# Mutational analysis of a minibinder against MutT

The site on MutT from Bacillota posed a mixed chemical problem: its nonpolar side chains lay among acidic and basic ones, many of them on loops. A binder had to cover the former while accommodating the latter.

Target sequence: MLKYNLCYIKQGNQVLLLNRDYPGWMGCWNGVGGKLEPNESPRESMLREIQEETGLLHIDLRFKGLKTWSKADATGIGGLYLYVGFLPEHYVYPTPKRMEEGILDWKDLGWILHRDNLGVADNLPNSLRVAFADPRCYDHHSVFEGNRMIHESMTEIKPQLENDLIQRNEYLSKYRNRLL

Starting minibinder, 94 residues: MKDKDIKKILPLVPGIDAEPLEKILKGDDVKLTKKELKILKKQAKEAIKILEEDIEELDEEEDKKFIKYYKKVIKVLKELVKRIEETGSAKAIN

Computed backbone of the complex, before any changes:
């Protein structure tokens, strides 16, 4: 079951990222987002998280797929619903901005995508690049051994996996059946 | 049933259009074809199965809100299936 969401908010050549204060996550830039509320759709939860974390309203929000993960020694799957958002060029949103969970800042796309960048979350550059460049939806799957990513893949998925419980469950079942 | 709860159930049964399904869940008199009733029942049963399996994977302490809400949705879907099986329609039983 997917319990989280994530959004990369873009304006021009910059992406709004959050560096969270939590131990173990400190010093890594990632998208805005959080845990879903059970009575909200993934999109409703994403809009709520964007408003709570940034104060932004009226974002052009687009579903771009899933980021899913599994552990090599476990049967469970975790994951999140991935979105992109667009701010109009004329809108002024000054950063850096301190908020309850950490610091929001506009980061240049070139800096984010630099191959030697250790300041961003694992696999963020690949998912972000594809999410902005490709109109299709993908599942970005990562397999971990401890904290080390040992495999990753990218699979095109239907946009309907955003809200269709039955089709989403059918898709995700392949990760529970890895011995077949 | 409250309007907010109805809107959360609509995506779980995608083989039936949202407007007729919303009316059915409100208790309105909506006539469905035999084919539509069969699809509605099948998808409701599949959604129940998935939600029951999801509850088994959830943590009773950390995921209390998910468990509570899923049990509520399962109850509504089970009642819908029961109406269809007992009456051959989506109408509430008097």
């Amino acid at each position: 079951m997917l319990k989280y969401n994530l959004c990369y908010i873009k304006q021009g050549n910059q992406v709004l990222l959050l560096n969270r204060d939590y131990p173990g996550w400190m010093g890594c830039w990632n998208g805005v987002g959080g845990k879903l509320e059970p009575n909200e759709s993934p999109r409703e939860s994403m809009l709520r998280e964007i408003q709570e974390e940034t104060g932004l309203l009226h974002i052009d929000l687009r579903f771009k797929g899933l980021k899913t993960w599994s552990k090599a020694d476990a049967t469970g799957i975790g994951g999140l619903y991935l979105y992109v958002g667009f701010l109009p060029e004329h809108y002024v949103y000054p950063t850096p901005k301190r908020m309850e969970e950490g610091i929001l800042d506009w980061k240049d796309l070139g800096w984010i995508l630099h191959r030697d960048n250790l300041g961003v979350a694992d696999n963020l550059p690949n998912s972000l690049r594809v999410a902005f460049a490709d109109p299709r939806c993908y599942d970005h799957h990562s397999v971990f051994e401890g904290n080390r990513m040992i495999h990753e893949s990218m699979t095109e998925i239907k946009p309907q996996l955003e809200n269709d419980l039955i089709q989403r469950n059918e898709y995700l079942s392949k990760y529970r059946n890895r011995l077949l | 049933m409250k309007d907010k709860d109805i809107k959360k159930i609509l995506p779980l049964v995608p083989g039936i259009d949202a407007e007729p399904l919303e009316k059915i869940l409100k208790g309105d008199d909506v006539k469905l074809t035999k084919k539509e009733l069969k699809i509605l029942k099948k998808q409701a049963k599949e959604a129940i199965k998935i939600l029951e399996e999801d509850i088994e994977e959830l943590d009773e302490e950390e995921d209390k809100k998910f468990i509570k809400y899923y049990k509520k949705v399962i109850k509504v879907l089970k009642e819908l299936v029961k109406r269809i099986e007992e009456t051959g329609s989506a109408k509430a039983i008097n």

All structures and binding effects described here were predicted by computation, not measured. Residues belong to the binder unless marked as the target's.

## 1. D54E+E62R

D54 in helix 3 lay against target M1, and the backbone of loop residue E62 hydrogen-bonded to target K35. Predicted affinity decreased sharply, and the starting design was retained. No reliable binding geometry emerged, so neither mutation could be singled out.

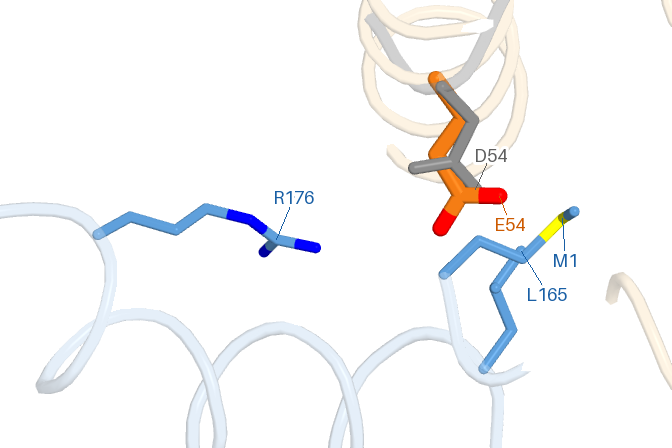
D54E near target M1, L165 and R176, with the old side chain gray, the new one orange and target residues blue. In every panel, a dashed line is a polar contact in that particular model; the text follows the consensus of the predictions, so the two can differ.

## 2. P11N

P11 in helix 1 only grazed target N163. The modelled interaction got stronger, making this the best design so far. N11 lightly touched target S41, E44 and N163, while L12 drew back from target L165. With such faint new contacts, the gain may have come from relieving the helix of a proline.

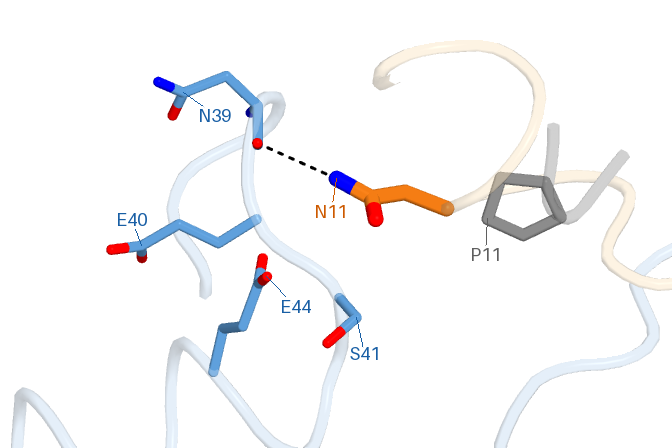
P11N beside target N39, E40, S41 and E44, with the old binder overlaid on the new pose.

## 3. L12T+I50L

L12 in helix 1 brushed target N163 and L165, and I50 in helix 3 nestled against target L165, I166 and N169. The mutant was far inferior by the score and was discarded. It could not be placed reliably. A reshaped side chain at 50 or a polar one at 12 may have disrupted nonpolar packing.

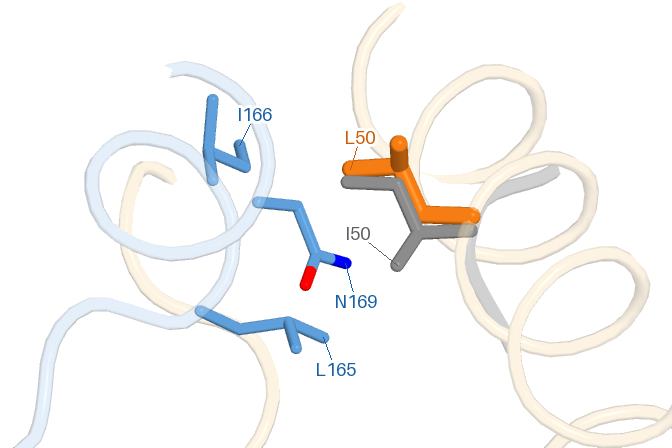
I50L beside target L165, I166 and N169.

## 4. E46Q+Y69F

E46 in helix 3 contacted target I166, and Y69 in helix 4 covered target P38 and N39. Predicted affinity was essentially unchanged, and the pair was not adopted. Both contacts persisted amid some shifts elsewhere, suggesting that neither the charge at 46 nor the hydroxyl at 69 was essential.

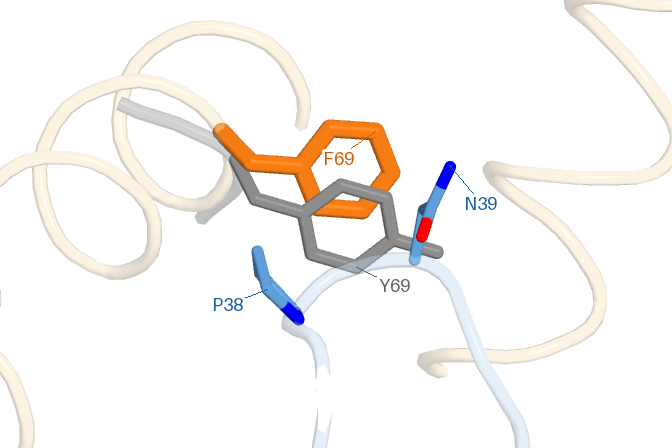
Y69F beside target P38 and N39.

## 5. F66Y

F66 in helix 4 sat among target M1, K3, K35, L36 and P38. The mutation was expected to hurt and was set aside. Y66 hydrogen-bonded to the backbone of target L36 but lost contact with target K3. The new bond perhaps failed to repay the cost of burying a hydroxyl.

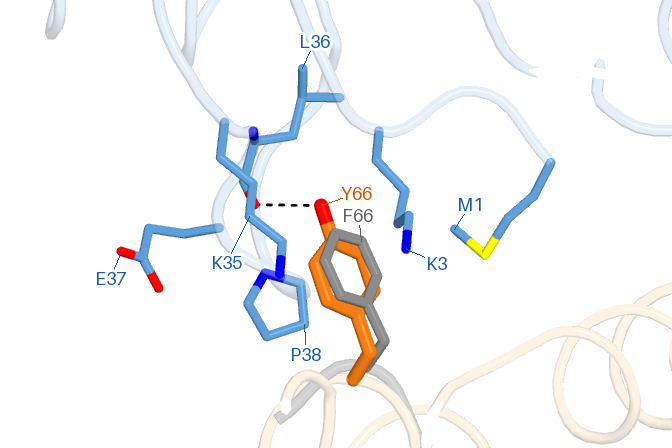
F66Y among target M1, K3, K35, L36 and P38.

## 6. D5E+F66Y+Y69F

D5 in helix 1 had no lasting target contact, whereas F66 and Y69 covered target P38 and its surroundings. The modelled interaction got much weaker, and the mutant was rejected. E5 remained unengaged, and F69 preserved its predecessor's contacts. Y66 bonded to the backbone of target L36 but left target K3 and K35. These contacts did not explain the size of the drop.

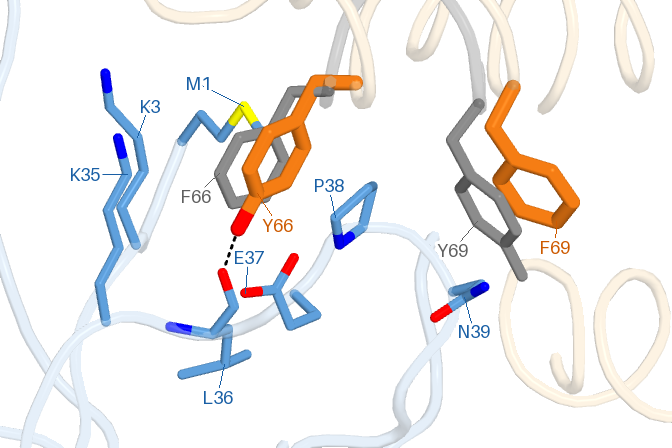
F66Y+Y69F near target M1, L36, P38 and N39.

## 7. N11A+E46M

N11 skimmed target S41, E44 and N163, and E46 rested on target I166. The mutant was level by the score, so the P11N design stayed. A11 had no steady partner, and M46 still met target I166. Tolerance of alanine fitted the idea that removing proline had mattered, although M46 could have masked a loss.

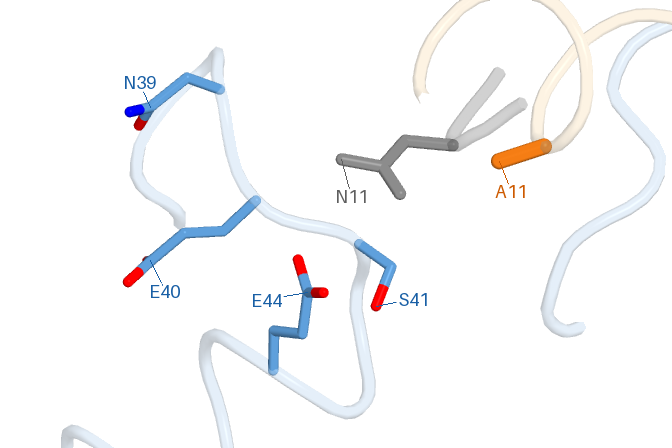
N11A near target N39, E40, S41 and E44.

## 8. F66M+Y69K

F66 and Y69 shared target P38, with F66 also reaching target M1, K3, K35 and L36. Predicted affinity fell steeply, and both mutations were dropped. No dependable pose remained, plausibly because flexible chains could not replace two broad aromatic surfaces.

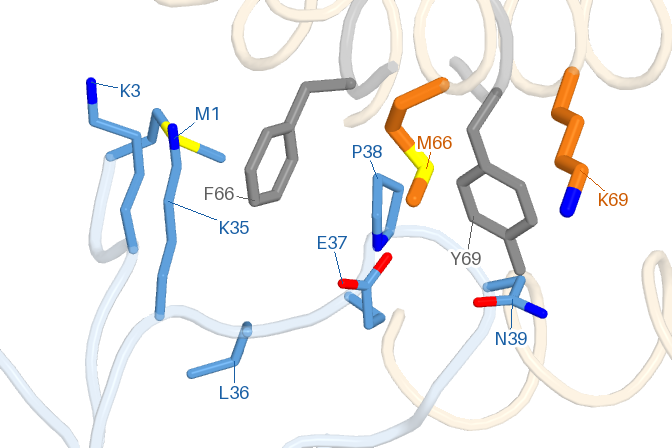
F66M+Y69K overlaid on the earlier pose, near target M1, K35, P38 and N39.

## 9. L12V+E46M+K65M

L12 grazed target N163 and L165, and E46 touched target I166. K65 in helix 4 formed a salt bridge with target E37 and leaned on target P38. The modelled interaction held steady, and nothing was carried forward. V12 met target L165 and M46 kept target I166, while M65 only brushed target P38. The salt bridge was either dispensable or offset by the other mutations.

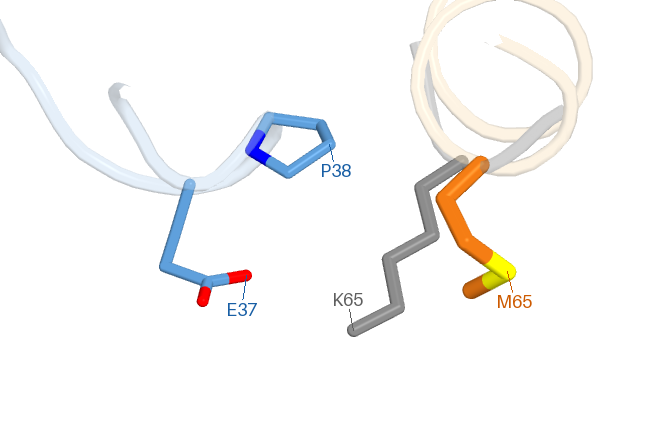
K65M beside target E37 and P38.

## 10. K65D+F66N+Y69E

These helix 4 residues all contacted target P38, and K65 also paired with target E37. The set was expected to hurt greatly and was rejected. The complex could not be modelled with confidence. Likely causes were the loss of both rings and the arrival of acids near target E37.

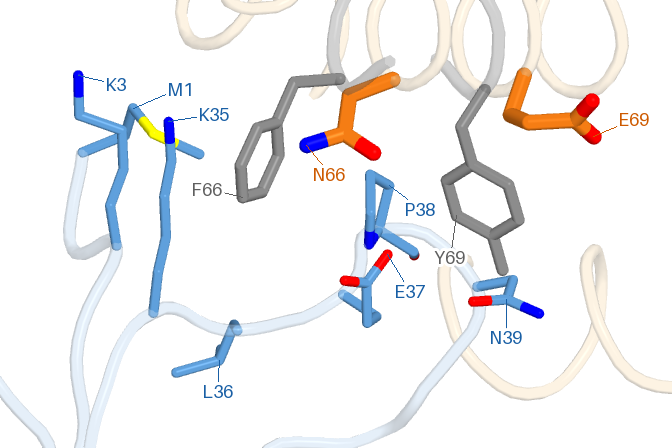
F66N+Y69E overlaid on the earlier pose, near target M1, E37, P38 and N39.

## 11. P14G+F66Y+Y69F

P14 in helix 1 lay against target N163 and D164, while F66 and Y69 covered the patch around target P38. Predicted affinity increased, and all three mutations entered the best design so far. G14 made a backbone-to-backbone hydrogen bond with target L165, and N11 bonded to target E44. Y66 and F69 made the same contacts as in mutant 6. That contrast pointed to P14G, which frees a backbone NH, although the absence of D5E also distinguished the two mutants.

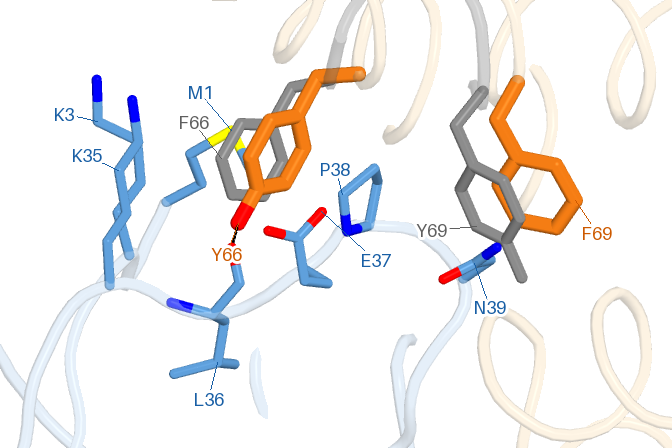
F66Y+Y69F beside target M1, L36, P38 and N39.

## 12. G14N

G14 was hydrogen-bonded to the backbone of target L165. Its replacement was inferior by the score, so glycine stayed. N14 touched target N163 but lost the bond, and N11 slipped off target S41. Glycine probably allowed a close approach or backbone shape that asparagine did not.

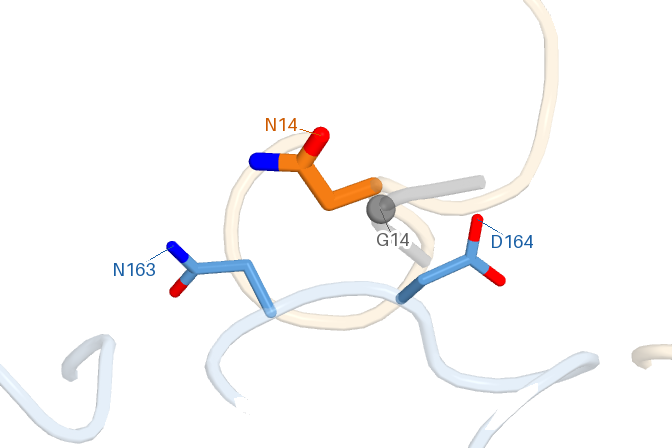
G14N beside target N163 and D164.

## 13. N11L+G15D+K26N

N11 touched target S41 and bonded to target E44, loop residue G15 skimmed target N163 and D164, and K26 in helix 2 had no stable target contact. The modelled interaction weakened greatly, and the mutant was discarded. L11 kept only target S41, N26 stayed unengaged, and G14 lost its backbone bond. D15 pressed against target D164, making charge repulsion a plausible contributor.

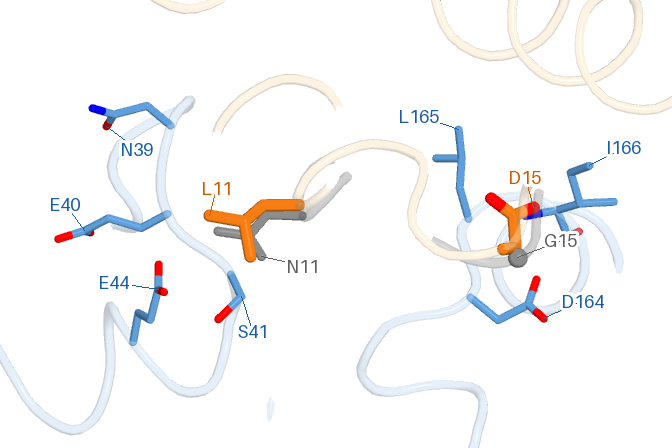
N11L+G15D near target S41, E44, D164 and L165.

## 14. K8L+D54N

K8 in helix 1 rested on target N39, and D54 on target M1. Predicted affinity decreased, and neither mutation was kept. Both contacts survived and Y66 gained packing against target L36, but G14 lost its bond to target L165. The mutated positions themselves offered no clear explanation.

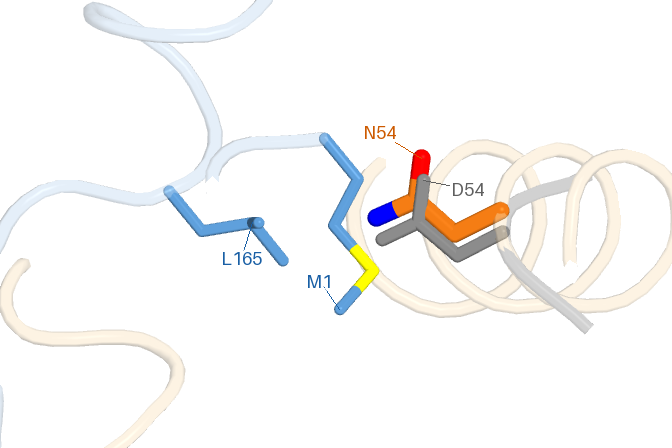
D54N near target M1 and L165.

## 15. Q43R+E46Q

Q43 and E46 in helix 3 both contacted target I166. The mutant was superior by the score and became the best design so far. Both positions kept that contact, and R43 added a salt bridge to target D164. N11 gained contact with target E40 and a bond to the backbone of target N39, while G14 lost its bond. Because E46Q had appeared neutral in mutant 4, the salt bridge was the likelier cause, though it was never tested alone.

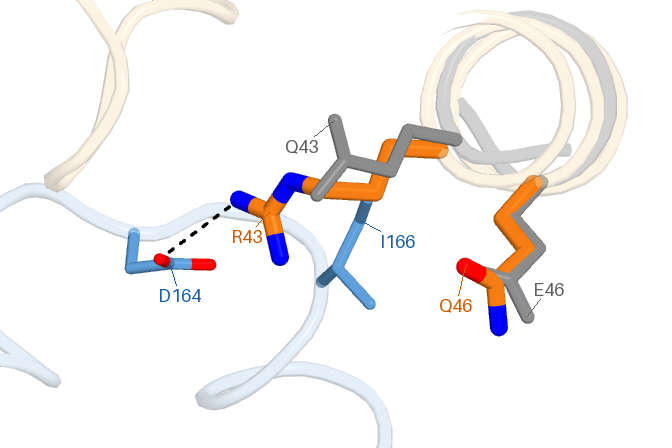
Q43R+E46Q beside target D164 and I166.

## 16. G15Y+D63Y+K65I

G15 lightly touched target N163 and D164. Loop residue D63 formed salt bridges with target K3 and K35, as did K65 with target E37. A large decrease in predicted affinity ruled out the mutant. Y15 met target D164, Y63 hydrogen-bonded to target K3, and I65 grazed target P38. The lost salt bridges may have outweighed a new one between E62 and target K35, or position 15 may have needed glycine.

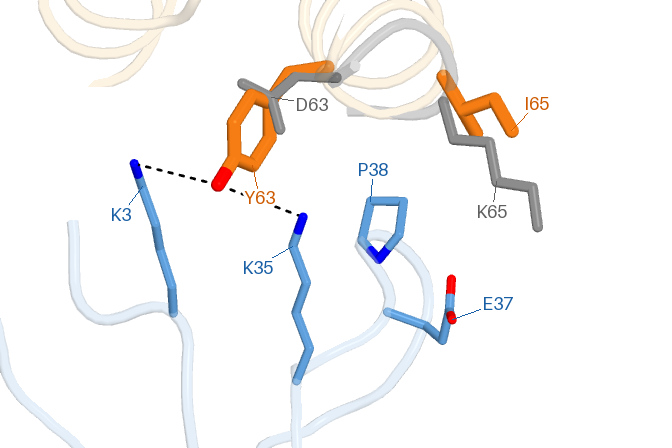
D63Y+K65I near target K3, K35, E37 and P38.

## 17. F69A

F69 lay across target P38 and N39. The modelled interaction got weaker, and phenylalanine was retained. A69 hardly reached either residue, and added contacts from Y66 to target K35 and E37 apparently did not make up for the missing ring.

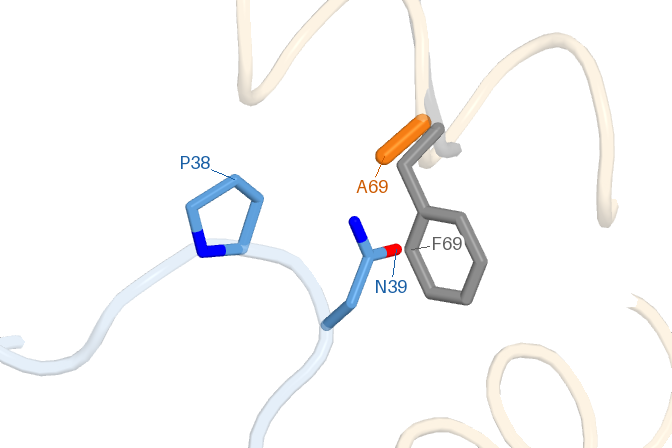
F69A beside target P38 and N39.

## The final design and the target's preferences

Mutant 15, carrying P11N+P14G+Q43R+E46Q+F66Y+Y69F, was best overall. Its interface was confidently modelled, and its predicted affinity far exceeded that of the starting design.

Final sequence: MKDKDIKKILNLVGGIDAEPLEKILKGDDVKLTKKELKILKKRAKQAIKILEEDIEELDEEEDKKYIKFYKKVIKVLKELVKRIEETGSAKAIN

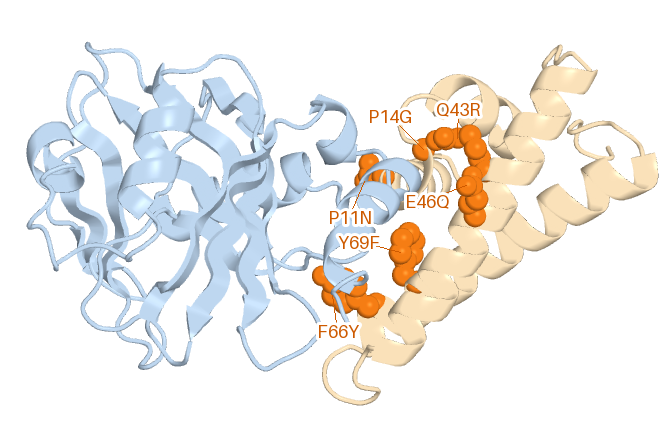
The final complex, with the target pale blue, the binder pale orange and side chains that differ from the start as orange spheres.

The predictions favored aromatic rings at 66 and 69, covering target M1, P38 and N39. Tyrosine at 66 was inferior to phenylalanine as a single mutation and was kept only in combination. On the second nonpolar patch, I50 and L51 covered target L165, while R43 and Q46 met target I166, with the arginine answering target D164.

Around helix 1, the predictions favored asparagine over proline at 11, with alanine apparently tolerated, and glycine at 14 and probably 15. Complementary charges completed the modelled interface: K7 with target E44, D63 with target K3 and K35, and the seemingly more replaceable K65 with target E37.

The predictions disfavored removing the helix 4 rings. Mutants that placed acids near target D164 or E37, or that replaced I50, D54 or D63, were also expected to hurt, although each carried other mutations that could share the blame.